Designing a minibinder for a metal-sulfur cluster assembly factor

The target is a metal-sulfur cluster assembly factor from Chitinophagaceae.

Target sequence: MNIDITDPHYSEKMKVLQALYGVKDPELNINIVDLGLVYDIFINEEQKKVRIEMTLSTRSCPLGGIITNHARVAIEDELEGYEAEVELVWEPKWNYDNISAEGRAALGL

Starting binder: PRRRFLNMSLEEFVRLYLTGEMERLFEIFLEVGDPEARRLYEEYARTGRVSYRALRRYYERAEAQ

Predicted structure:
Amino acid sequence: MNIDITDPHYSEKMKVLQALYGVKDPELNINIVDLGLVYDIFINEEQKKVRIEMTLSTRSCPLGGIITNHARVAIEDELEGYEAEVELVWEPKWNYDNISAEGRAALGL
Amino acid sequence: PRRRFLNMSLEEFVRLYLTGEMERLFEIFLEVGDPEARRLYEEYARTGRVSYRALRRYYERAEAQ
């Protein structure tokens, strides 16, 4: 995902994105950004709250709780003073084509 | 004896795993018919789980021939 440089929260969103690059699927050892799992980032600067919308490759993924908890902690570590919420969404349905070029390379594709 | 190739590209293998289409994946693995494919399937059938690394390693060996 790309964040528009004109976004009023560009700096905070880039920090969130940087934190999420450190969050890996434990089976694949590939970060959730390169797997195309992160859909959106919302910043509320006044309340010091971050919400991300992300998905999983299947609704029944047994690692979903581990991944979402890691994402929340990583965001809160990167943006000190912010409270993070990770929301799982199922629309749009995750698509294999959401995987980045870097993610495809990490999968050996 | 070693089977030569699976009727499945690496991209198809990864797609089937990531989308949770394990029955289709194992249909293809079991067409090879070797003991390792059967052992992986039996583990999956018994536990509902099998590691990506174990499946990927099997895929790579089957296709390296």
């Amino acid at each position: 995902m790309n964040i528009d440089i004109t976004d009023p929260h560009y700096s905070e969103k880039m920090k969130v994105l940087q934190a999420l690059y450190g969050v890996k699927d434990p089976e694949l050892n590939i970060n959730i950004v390169d797997l195309g799992l992160v859909y959106d980032i919302f910043i509320n600067e006044e309340q010091k709250k971050v919400r991300i919308e992300m998905t999983l490759s299947t609704r029944s993924c047994p690692l979903g709780g581990i991944i979402t908890n890691h994402a929340r902690v990583a965001i809160e570590d990167e943006l000190e003073g912010y409270e993070a919420e990770v929301e799982l969404v199922w629309e749009p349905k995750w698509n294999y084509d959401n995987i980045s070029a870097e993610g495809r390379a990490a999968l050996g594709l | 004896p070693r089977r030569r190739f699976l009727n499945m590209s690496l991209e198809e293998f990864v797609r089937l795993y990531l989308t949770g289409e394990m029955e289709r994946l194992f249909e293809i693995f079991l067409e090879v018919g070797d003991p390792e494919a059967r052992r992986l399937y039996e583990e999956y059938a018994r536990t509902g789980r099998v590691s990506y690394r174990a499946l990927r390693r099997y895929y790579e060996r089957a296709e390296a021939q």

All structures here, and all gains or losses in binding, are computed predictions that no experiment has checked.

We begin with L18F, in the binder's second helix, and it is predicted to be strongly deleterious. In the template, our best design so far, L18 rests against the target's L28, W94 and Y96 and makes a backbone hydrogen bond to its S57. With phenylalanine, the binder has no reliable placement. The ring is still hydrophobic, so its bulk and shape are the likely trouble. We keep leucine.

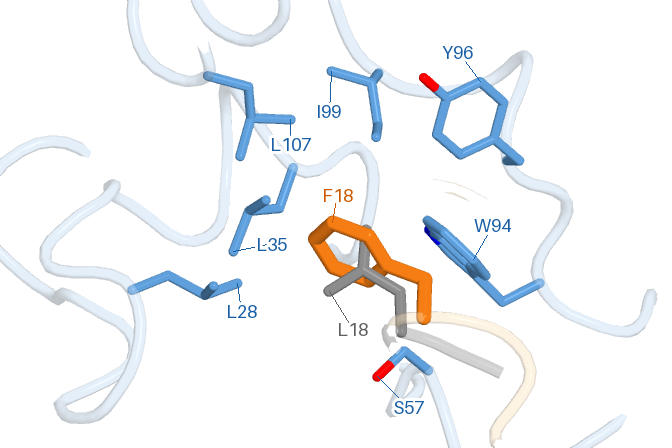
L18F near the target's L28, S57, W94 and Y96, with the old side chain in gray, the new one in orange and target residues in blue. The close-ups each come from a single predicted structure, whose polar contacts are dashed; a bond that most other predictions lack is treated as absent in the text.

Next door is Y17P, and the prediction is again strongly deleterious. Y17 only grazes the target's E27 and L28, yet the variant cannot be positioned with confidence. Proline lacks the amide hydrogen that a helix needs, so it probably distorts the segment carrying L18.

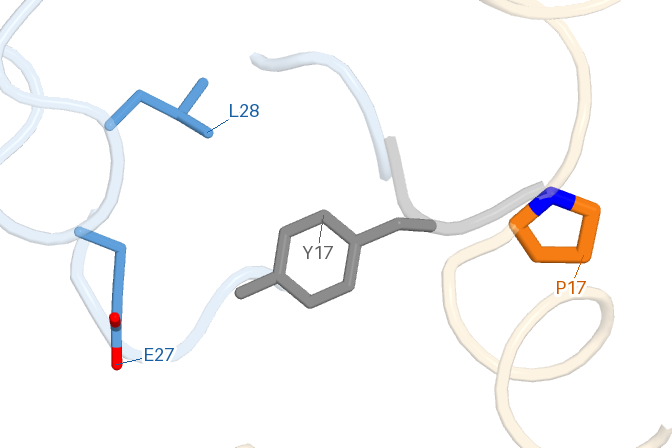
Y17P overlaid on the template's pose, beside the target's E27 and L28.

The third step combines E11F/Y17N/T19V/Y52S, a set predicted to be highly deleterious. In the template, E11 lies against the target's Y96 and forms a salt bridge with its R104. Y52, in the binder's fifth helix, covers target L28 and has a backbone hydrogen bond to target E27, while Y17 and T19 are marginal. No clear binding mode survives. Losing the charge at 11 or the ring at 52 could matter, but we cannot separate the effects.

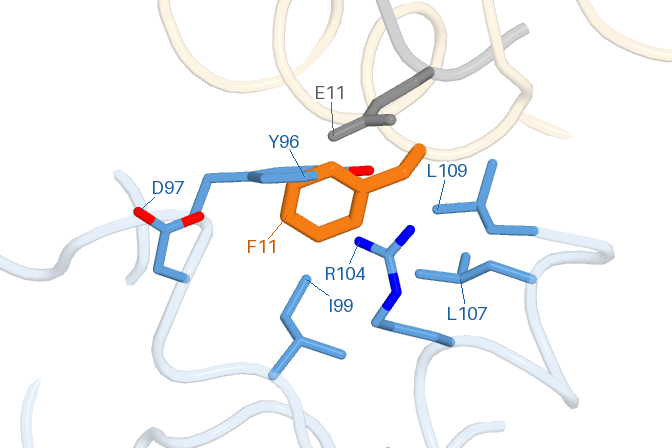
E11F superimposed on the template's pose, near the target's Y96, D97 and R104.

For E11V/R15V/Y17K/Y52L, we also get a strongly deleterious prediction. Binder R15, like E11, normally leans on the target's Y96, so both of these long side chains give way to valine, which is short and less comfortable in a helix. Leucine keeps position 52 hydrophobic but removes its ring. The complex becomes uncertain, with no single change clearly responsible, and the template stays.

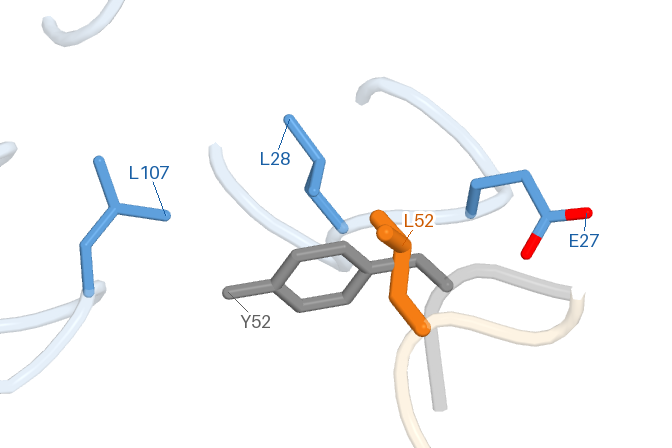
Y52L laid over the template's pose, with the target's E27, L28 and L107.

Now take R56N, in the fifth helix, which is predicted to be deleterious. The binder's arginine reaches over to hydrogen-bond with the backbone of target L107. Asparagine can donate hydrogen bonds too, but it may be too short to span that gap. The variant's placement is too doubtful to check this, and we retain R56.

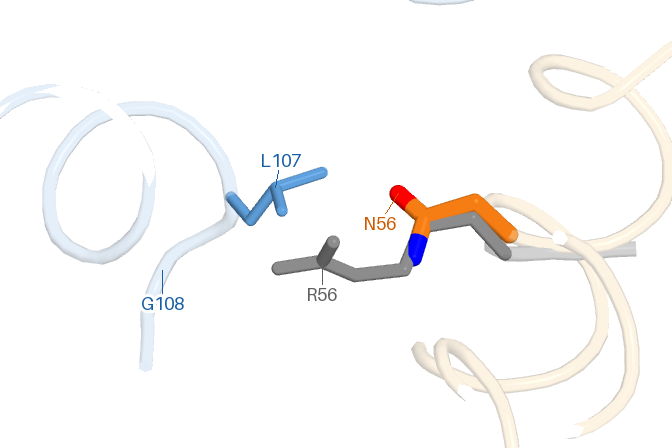
R56N next to the target's L107 and G108.

L10V/E11D/Y17R/L18I comes out as strongly deleterious in the prediction. The template's L10 touches the target's L109, and here both it and L18 become residues that branch close to the backbone. That could spoil their fit even though they remain hydrophobic. The acid at 11 also shortens, and position 17 gains a charge. Without a trustworthy model of the complex, we cannot judge these changes individually.

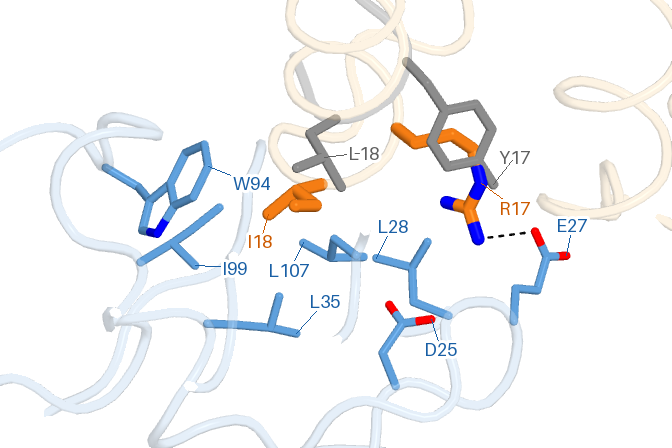
L18I and Y17R among the target's E27, L28, W94 and I99.

Reversing a charge with R15E is predicted to be deleterious. Glutamate lies against the target's Y96 just as arginine does, so the contacts do not explain the loss. Perhaps this part of the target prefers a positive neighbor. Arginine stays in the template.

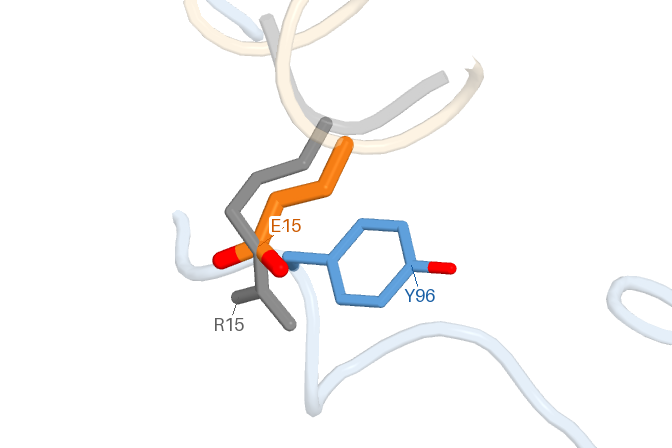
R15E beside the target's Y96.

In the next step, E11W/L18V/T19N/R53G, the predicted effect is severely deleterious, and the binder finds no convincing position. E11 loses the charge that pairs with target R104, and valine offers less surface than L18 to the target's L28, W94 and Y96. Binder T19 and R53 hardly meet the target, although glycine at 53 could loosen the fifth helix. Any of these may contribute.

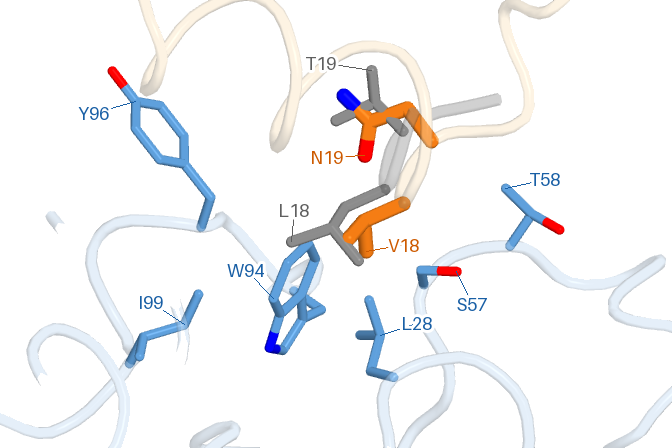
L18V and T19N near the target's L28, S57, T58 and W94.

V14I, in the second helix, is predicted to be beneficial. Valine contacts the target's Y96 and L107, whereas isoleucine contacts L107 and L109. It is the same kind of branched, nonpolar side chain with one more carbon, and that extra reach plausibly fills the space beside the target's leucines better. The V14I design becomes our template.

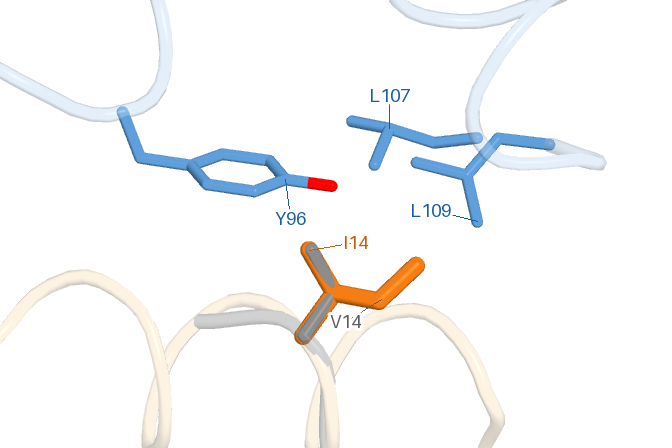
V14I with the target's Y96, L107 and L109.

On this template we make E11W/I14W/S51R/Y52F, which the prediction rates as strongly deleterious. Tryptophans replace both the acid facing target Y96 and R104 and the isoleucine against target L107 and L109. Binder S51, a loop residue that just brushes target E27, becomes arginine, and Y52 loses its hydroxyl. Crowding by the tryptophans is a reasonable guess, but no dependable arrangement emerges to test it.

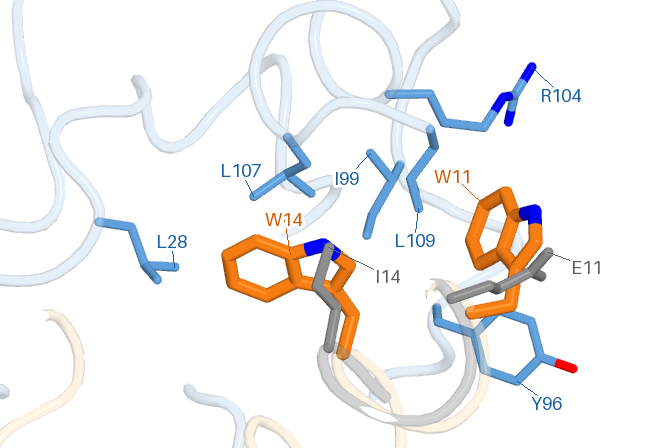
E11W and I14W near the target's Y96, R104, L107 and L109.

With L10R/E11V/R15L/L18F, the expected effect is again highly deleterious, and the binder's position is unresolved. The set puts a charge where L10 meets the target's nonpolar L109 and removes the charged side chains that lie on its Y96. It also contains L18F, which is very costly alone and may be enough to explain this result.

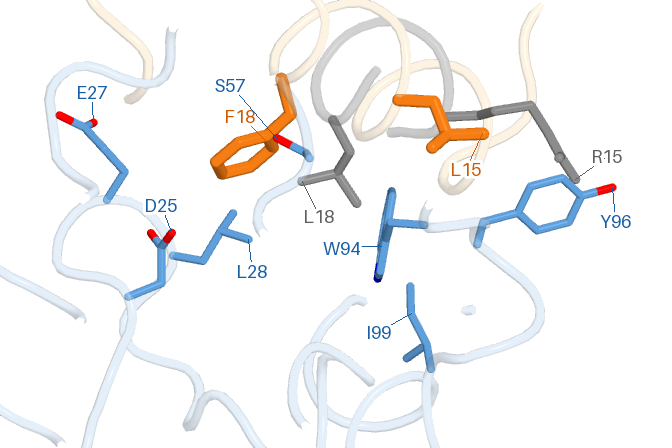
L18F and R15L beside the target's L28, W94 and Y96.

A strongly deleterious prediction follows for L10F/E11V/I14Q/L18K. Binder I14 and L18 normally cover hydrophobic target residues, including L107 and W94, and burying an amide or a charge there would probably be expensive. But L10 grows and E11 loses its charge in the same step, and the modelled complex is too uncertain to assign blame. We carry none of these forward.

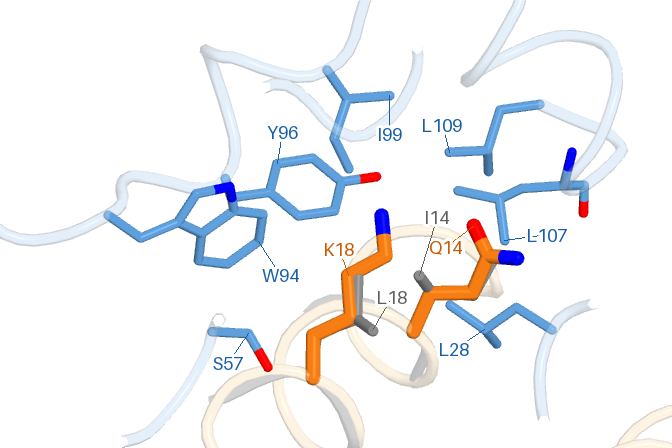
L18K and I14Q overlaid on the template's pose, near the target's L28, W94, L107 and L109.

The single change L10Y is predicted to be deleterious. Leucine contacts the target's L109, while tyrosine contacts G108 as well and hydrogen-bonds to the backbone of L107. Meanwhile, binder E11 loses its hold on target Y96. The ring may be nudging the helix out of its preferred position, a reminder that new contacts at one residue need not improve the whole interface.

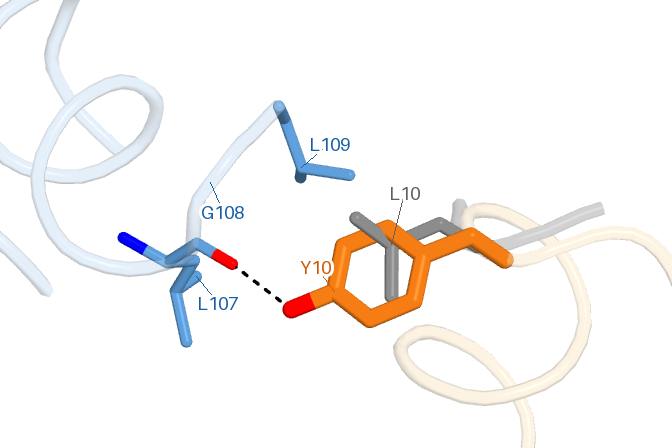
L10Y alongside the target's L107, G108 and L109.

Returning to position 18, we find L18Q predicted to be severely deleterious. Glutamine is close to leucine in size, but brings a polar amide to the target's L28, W94 and Y96, and the binder no longer settles in a well-defined place. Taken with L18F, this suggests that the site needs both a nonpolar side chain and the right shape.

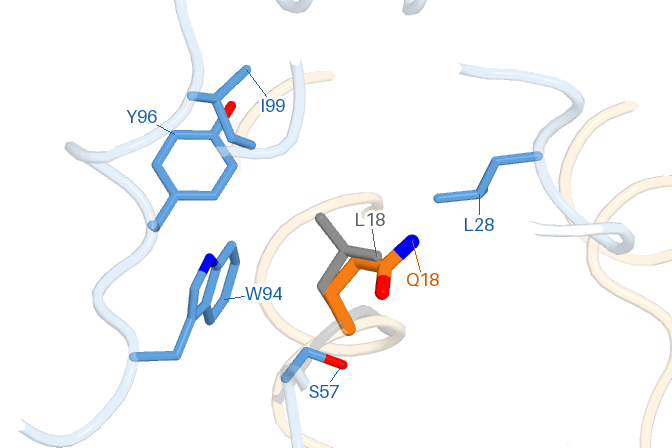
L18Q placed on the template's pose, among the target's L28, S57, W94 and Y96.

Next comes E11D by itself, and the prediction is beneficial. Glutamate lies against target Y96 and pairs with target R104. Aspartate keeps the Y96 contact and adds a hydrogen bond to it, although the salt bridge is absent from this model. Binder L10 now reaches target G108, and I14 reaches target Y96, so the shorter acid may let the helix sit more snugly. We adopt D11. Notice that this change was also in the sixth step's set, where its companions may have masked its value.

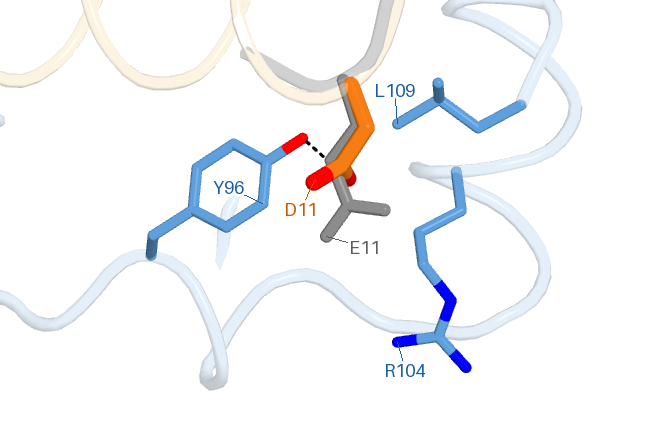
E11D with the target's Y96, R104 and L109.

Against the updated template, L10F is predicted to be strongly deleterious. Phenylalanine touches the target's G108 and L109, exactly as leucine does, so the contacts leave this large loss unexplained. Together with L10Y, it suggests that an aromatic ring fits poorly here.

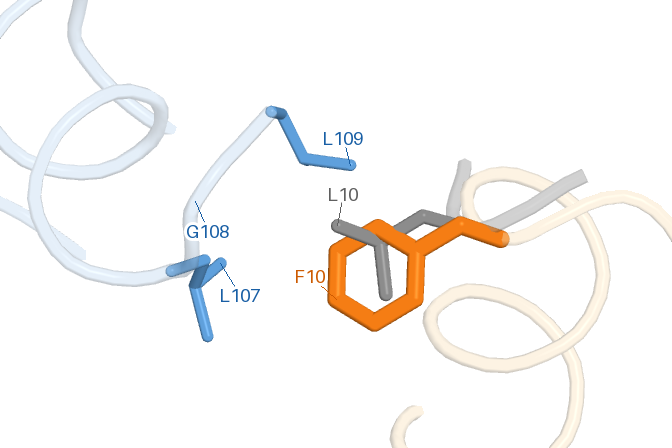
L10F next to the target's L107, G108 and L109.

For D11Y, the computed outcome is highly deleterious. Tyrosine still lies against the target's Y96, but the hydrogen bond disappears and binder L10 loses touch with target G108. A bulky, neutral ring seems a poor substitute for a compact acid near the target's R104. We keep aspartate.

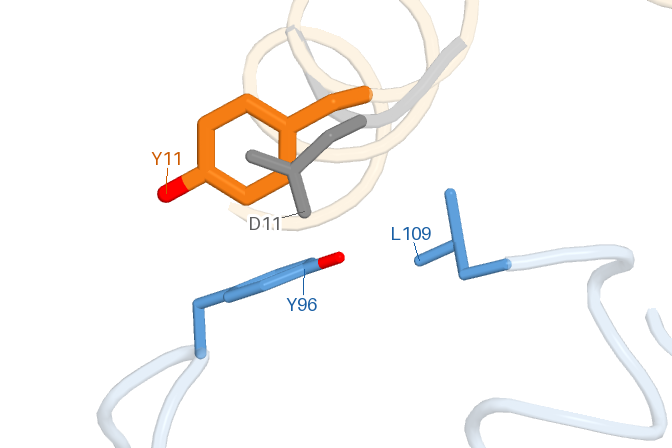
D11Y near the target's Y96 and L109.

Then we try P1S/E31D/P35A/A62M, which is predicted to be beneficial. These positions sit at the binder's N-terminus and in its third, fourth and fifth helices, and none has a steady target contact before or after. Elsewhere, binder R15 gains a salt bridge with target D97, while L10 gives up target G108. The effect is presumably indirect, perhaps through the binder's fold, and no single change can take the credit. We keep the whole set.

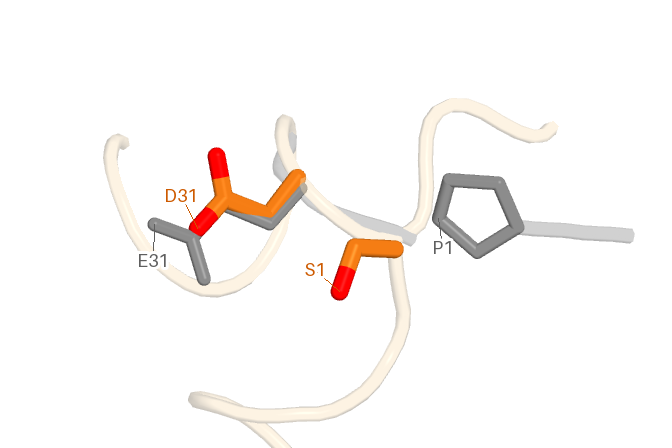
P1S and E31D, with the previous binder overlaid on the new pose and no target residue near enough to draw.

This gives us the best design overall, carrying P1S/E11D/V14I/E31D/P35A/A62M. It is predicted to bind far better than the starting design, with a confidently modelled interface.

Final binder: SRRRFLNMSLDEFIRLYLTGEMERLFEIFLDVGDAEARRLYEEYARTGRVSYRALRRYYERMEAQ

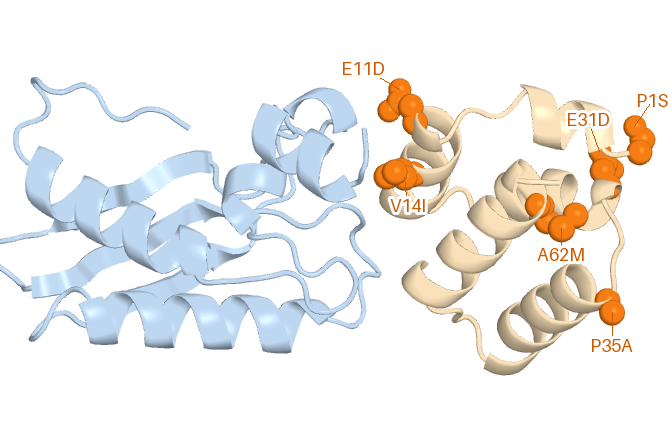
The whole final complex, with the target in pale blue, the binder in pale orange and side chains that differ from the start as orange spheres.

So what does this target want? The predictions favor a row of aliphatic side chains along the binder's second helix. Leucine at 10 meets target L109, isoleucine at 14 covers target Y96, L107 and L109, and leucine at 18 fits against target L28, W94 and Y96.

Beside that row, they favor a short acid at 11 and arginine at 15, both lying on target Y96. In the final model, D11 hydrogen-bonds to that tyrosine and does form a salt bridge with target R104. R15 pairs with the target's D97, which may explain the cost of glutamate at 15. From the fifth helix, the long R56 reaches the backbone of target L107, and Y52 meets target E27 and L28, while binder R49 touches target P62 from a loop. We have no separate test of Y52 or R49.

The predictions argue against aromatic rings at 10, 11 and 18, a polar side chain at 18, proline at 17, an acid at 15 and a short amide at 56. Every set that alters several interface residues at once fares poorly. What the predictions favor at this surface is a close fit, refined one carbon at a time.